The target was prefoldin subunit 1 from Endopterygota: MDMELKKAFTEMQVNKIESTKKIRLLDMKTDSLKVSKQRVELTNKEVSQLNADTKVYASVGRMFVLSDVPSLTDEMKTKQSNFEELIGQCEKNKEFLLKNLREQEESLRELVQQKRTESSTAKENGTDAKKE

The starting binder was a nanobody (VHH), numbered sequentially along the chain: QVQLVESGGGLVQPGGSLRLSCAASGFLLIDAVMGWYRQAPGKQRELVARFRAGGETKYADSVKGRFTISGDNAKNTVYLQMNSLKPEDTAVYYCNALIIDGDNFGDIASYWGQGTQVTVSS

The predicted pose of the binder on its target:
């Protein structure tokens, strides 16, 4: 195997293994964040149906603190936005990794074809020294 | 441990410019959603700009066209370039990071810097 090809193949395989691990982790994070976002959306729907003067308690660490429906609704919308932002970040990071893998595979495919073309051209132009 | 250190605040005349920096440690910018918030005396803290690595930026209406948020992954630092400053921009500016909790991927941890004062007056 051509040493240039061997090096390129080895680098691609290492990058593929590491990128696949990162993508798997990003998928796990994304799935977990989506579940949490759904929970907050359902809670906000239930809270928004309450009378505005209804007394509610918000969990703060290990204690409950008296709050009001408008403040709790605002907090839930902020949480939804934060989940959306981090889900989007994970999806963009995954997209970037997949694009890089695709480009690296295409570059290796092109190198293989270049080496085949160079071998064919040398054969057409006369004697390959190794054959003689 | 997560740390956010703001710098670059100060006193500037109306129409002037400042560049705020937020140096982050304990996490990578690409794993976080970064933002700048500000709080004027007697007012609630408000979002100024939000930075999403590889995504869209978001700005408060009052600063669109004048402020630019950016990031430098190599320095792990987020910037806020503030141009055409007005007295109404006078506030303490805070850096914020939203990070997925390392122990529970369904949770988000929010971290804040100590703030840097920006004062716009003649």

All structures here were modelled, and the binding outcomes are predictions from those models, not measurements.

## Round 1: G54L+I100V

Binder G54, in CDR2, had no steady target contact, while I100, in CDR3, lay against target K29, L33 and L86. In silico, the pair raised affinity, and this became the template.

V100 kept those partners and L54 reached target K92, N93 and F96, though binder A53 lost a backbone hydrogen bond to Q89. Covering that partly nonpolar patch probably supplied the gain.

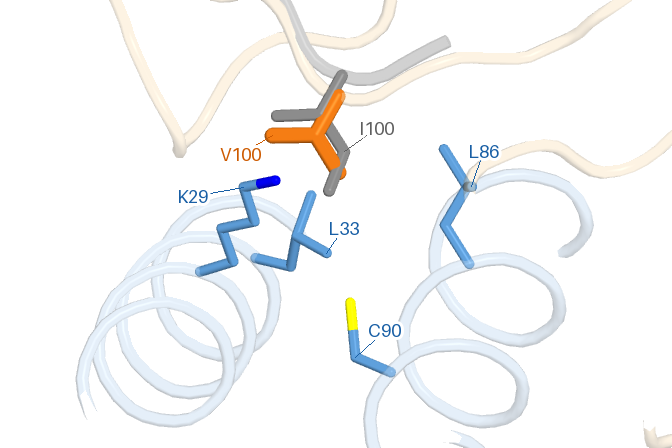
I100V beside target K29, L33, L86 and C90, with the old side chain gray, the new one orange and target residues blue. Only one of the repeated predictions is pictured each time, with dashes for its possible hydrogen bonds; the text goes by what most predictions agree on, which may be fewer bonds.

## Round 2: L29H+R52A

Binder L29 only grazed target Q89. R52 leaned on Q89, formed a salt bridge with target E85 and hydrogen-bonded to its backbone. With both mutations, the binder was predicted to bind more loosely, so the template stayed.

H29 made no steady contact, and A52 merely brushed E85 and K92. Binder A53 met target G88, but L54 left its patch. Losing the charge pair may have unsettled CDR2.

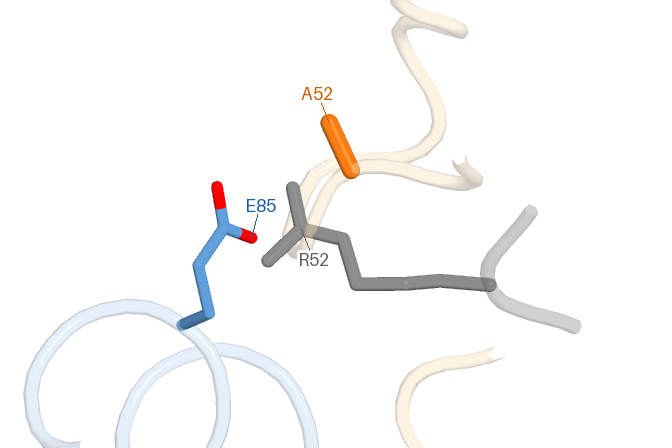
R52A near target E85, with the old binder laid onto the new pose.

## Round 3: D31K+R50N

Binder D31 lightly touched target L86, Q89 and N93, as R50 did N82 and E85. The mutations severely compromised predicted affinity and were dropped.

No reliable pose emerged. Both changed the charge near the interface, but such faint contacts don't explain the size of the loss.

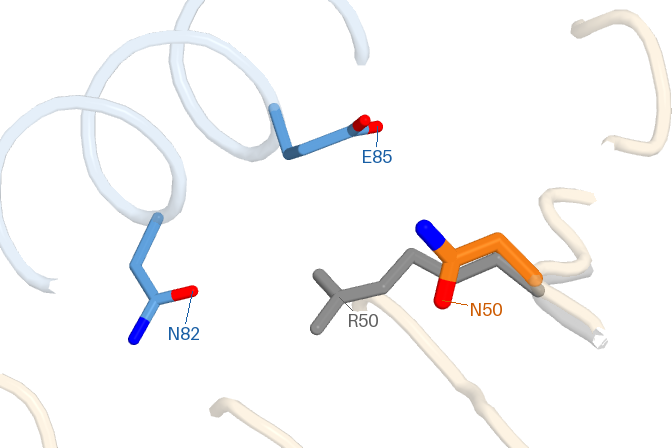
R50N near target N82 and E85, with the variant laid onto the earlier design's pose.

## Round 4: I30V+I99E+F105P

Binder I30 hydrogen-bonded through its backbone to target Q89 and N93, I99 skimmed L86, and F105 covered L25, M28 and K29. In silico, this set lowered affinity sharply and was discarded.

V30 and E99 kept the old contacts, and binder R52 settled against E85, but P105 only grazed target K29, S32 and L33. Proline probably couldn't replace the aromatic ring's broad nonpolar surface.

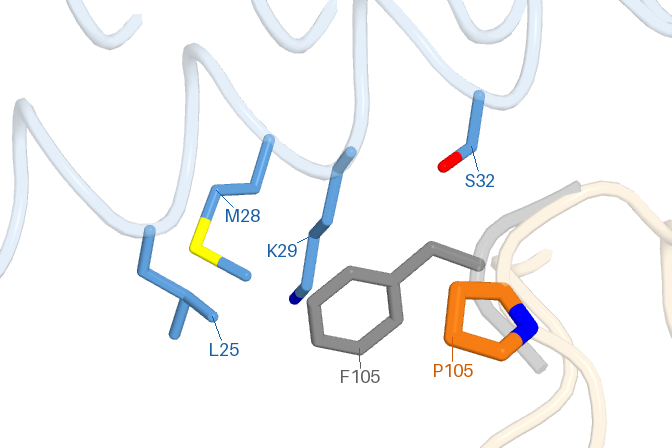
F105P beside target L25, M28, K29 and S32.

## Round 5: L54I+G106P

Binder L54 rested on target K92, N93 and F96, and G106 made a backbone hydrogen bond to S36. The variant was predicted to bind far more loosely and was set aside.

It had no dependable pose. Proline restricts the backbone and lacks an amide hydrogen, so it may have disrupted the S36 bond. Isoleucine's different branching could also have mattered.

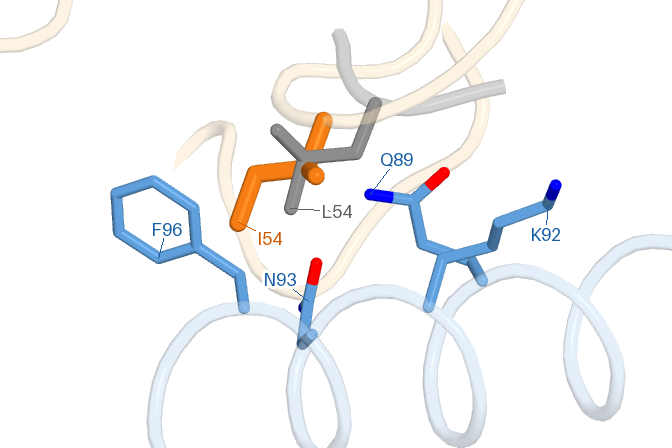
L54I beside target Q89, K92, N93 and F96.

## Round 6: R52G+F105P

Binder R52 engaged target E85 and Q89, while F105 lay over L25, M28 and K29. These mutations cut computed affinity drastically, leaving the template unchanged.

The binder could not be placed with confidence. Removing a salt bridge and an aromatic contact together probably weakened both CDR2 and CDR3's hold.

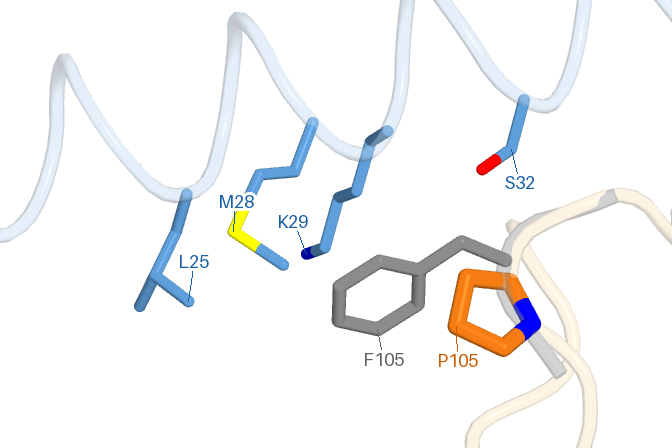
F105P with target L25, M28, K29 and S32.

## Round 7: R50G+L54I+I99D

Binder R50 brushed target N82 and E85, L54 contacted K92, N93 and F96, and I99 grazed L86. In silico, affinity fell steeply, and none of the mutations was kept.

The pose was too uncertain to interpret. Losing arginine and adding aspartate made the binder more negative, which may have been unfavorable near target E85.

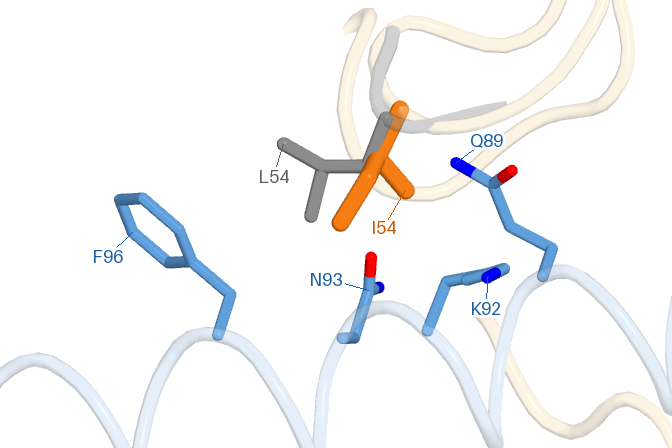
L54I near target Q89, K92, N93 and F96, with the variant laid onto the earlier design's pose.

## Round 8: I30V+F105P

Binder I30 had backbone hydrogen bonds to target Q89 and N93, and F105 sat on L25, M28 and K29. With this pair, modelled binding was looser, so the template stood.

V30 preserved the bonds and binder R52 gained contact with E85 and G88, but P105 again only skimmed the target, making it the likely cause. Round 4 differed only by I99E and fared worse, suggesting that the acid added its own penalty.

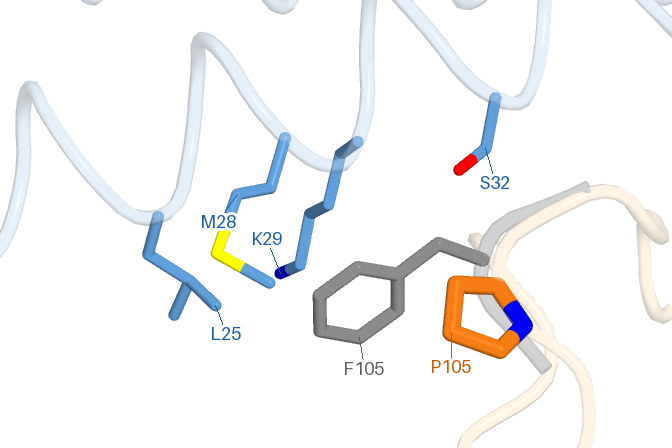
F105P next to target L25, M28, K29 and S32.

## Round 9: D31S+L98I+F105L

Binder D31 brushed target L86, Q89 and N93, L98 pressed against N82 and L86, and F105 spanned L25, M28 and K29. The mutations badly compromised predicted affinity and were not retained.

S31 only grazed L86, I98 lost L86 and L105 lost L25, although binder I108 picked up L33. Even hydrophobic replacements apparently left gaps, so shape and reach probably mattered.

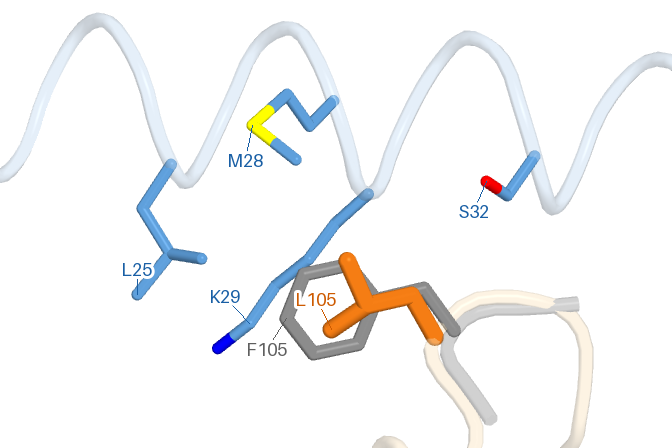
F105L beside target L25, M28, K29 and S32.

## Round 10: I108F+A109L

Binder I108 nestled against target N82, F83 and L86, while A109 had no steady contact. In silico, the pair raised affinity and became the new template.

F108 kept those partners and reached target K79, and binder R52 met G88. L109 stayed off the target. The larger ring probably filled the space by F83 and L86 better, though an indirect effect of L109 remained possible.

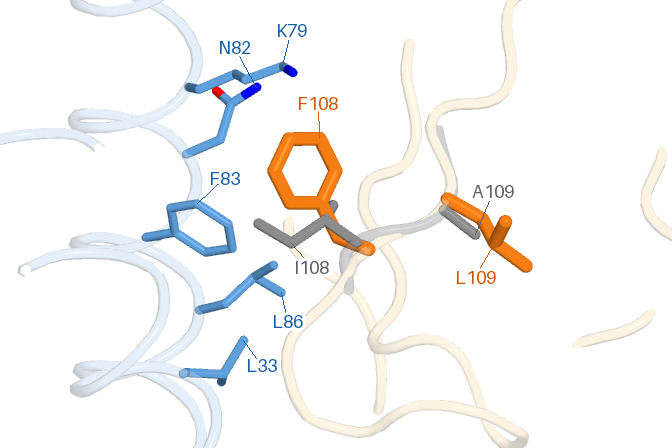
I108F+A109L with target L33, K79, N82, F83 and L86.

## Round 11: G106P+D107N

The backbone of binder G106 bonded to target S36, and D107 lightly touched L33 and F83. This variant was expected to bind much more loosely and was dropped.

As in round 5, no trustworthy pose appeared. The shared G106P was the main suspect, though it was never tested alone.

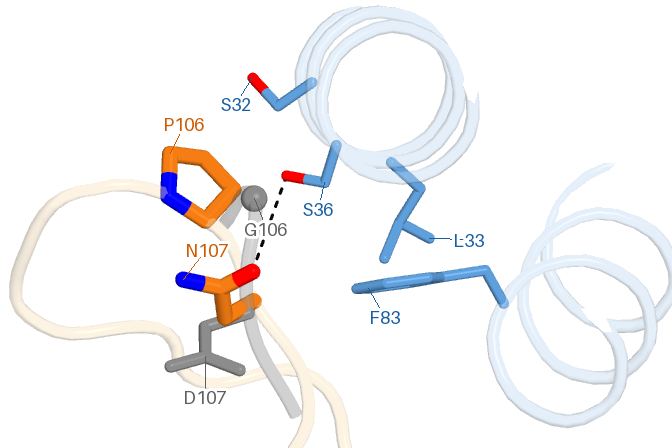
G106P+D107N with target S32, L33, S36 and F83.

## Round 12: A32L+F105T+F108T

Binder A32 skimmed target Q89, F105 covered L25, M28 and K29, and F108 contacted K79, N82, F83 and L86. The mutations greatly reduced predicted affinity, so the template remained.

The model found no convincing placement. Small, polar threonines probably left both nonpolar patches uncovered, and L32 may have added crowding.

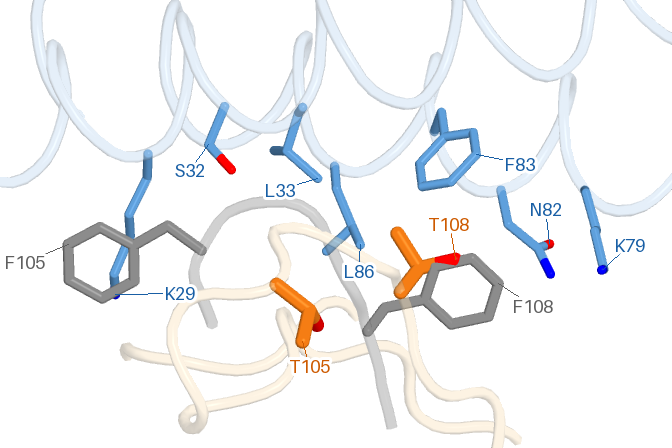
F108T+F105T with target K29, S32, L33, K79, N82, F83 and L86.

## Round 13: R52K+A53V+L54Y

Binder R52 bonded to target E85 and touched G88 and Q89, A53 had no steady contact, and L54 lay on K92, N93 and F96. In silico, the set raised affinity and became the template.

K52 kept the salt bridge and Q89 contact but lost G88 and the bond to E85's backbone. V53 stayed clear of the target, and Y54 kept leucine's partners. Its ring may have fitted F96 and the aliphatic stem of K92 better, but the contacts don't single out a cause.

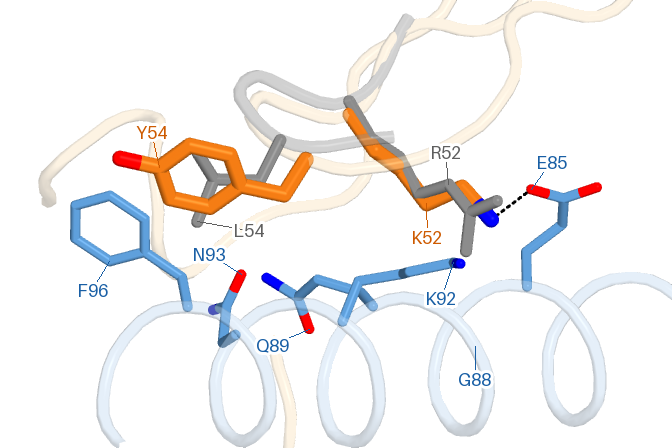
R52K+L54Y with target E85, G88, Q89, K92, N93 and F96.

## Round 14: Y54M+G55Q+G106D

Binder Y54 covered target K92, N93 and F96, G55 grazed K92, and G106 bonded to S36. With these mutations, predicted binding was far looser, and the template stayed.

M54 retained only F96. Q55 hydrogen-bonded to Q89 and leaned on K92, D106 preserved the S36 bond, and binder F108 regained K79. However, binder D31 and A32 lost backbone bonds to target Q89, and R50 lost a hydrogen bond to S81. The new Q89 bond may have displaced more useful ones.

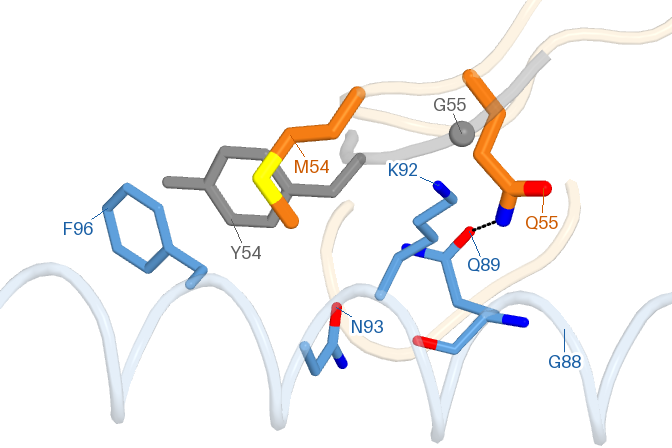
Y54M+G55Q with target G88, Q89, K92, N93 and F96.

## Round 15: I30V+V100I

Binder I30 made backbone bonds to target Q89 and N93, and V100 now touched K29 and L33. The pair left predicted affinity about the same and was not carried forward.

V30 kept the bonds, as expected for main-chain contacts. I100 reached target L86 while binder L98 lost it, possibly an even trade.

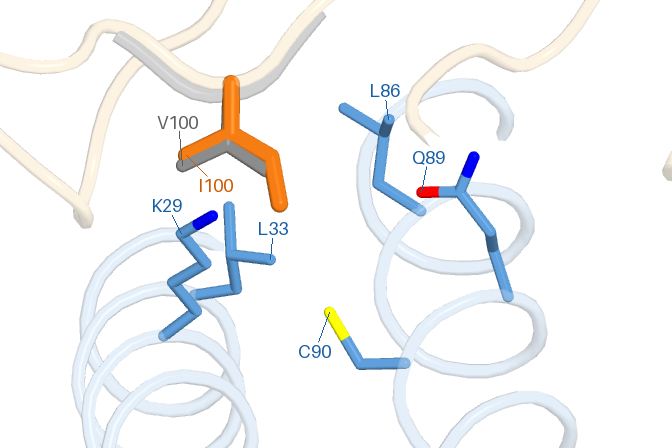
V100I beside target K29, L33, L86, Q89 and C90.

## What the predictions favor

The best design came from round 13 and carried R52K+A53V+G54Y+I100V+I108F+A109L. It had a confidently modelled interface and far better predicted binding than the start: QVQLVESGGGLVQPGGSLRLSCAASGFLLIDAVMGWYRQAPGKQRELVARFKVYGETKYADSVKGRFTISGDNAKNTVYLQMNSLKPEDTAVYYCNALIVDGDNFGDFLSYWGQGTQVTVSS

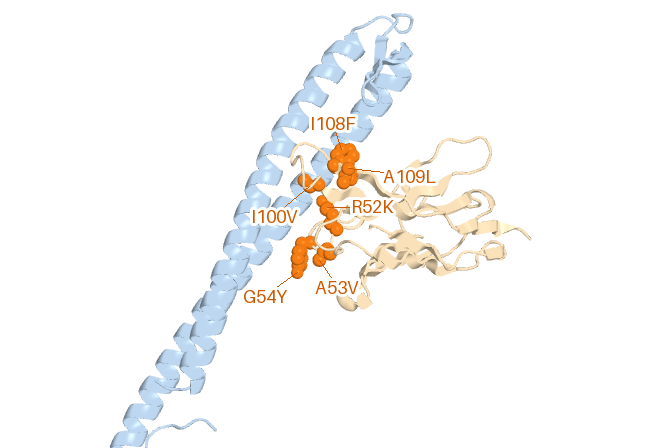
The whole final complex, with the target pale blue, the binder pale orange and side chains that differ from the start as orange spheres.

On this helical surface, the predictions favored broad nonpolar coverage: binder F105 over target L25, M28 and K29, F108 against N82, F83 and L86, and tyrosine (or leucine, in earlier templates) at 54 against K92, N93 and F96. Binder V33 and L98 also covered target L86, and valine or isoleucine at 100 suited K29 and L33.

The favored polar contacts were lysine or arginine at binder 52 paired with target E85, and R50 bonded to S81 and N82. Backbone bonds ran from binder 30–32 to target Q89, from 30 to N93 and from 106 to S36.

The changes to avoid appeared to be proline at 105 or 106, smaller side chains at 105 or 108, an acid at 99, and losing the positive charge at 50 or 52. Because mutations came in groups, most of these single-position preferences remain inferences.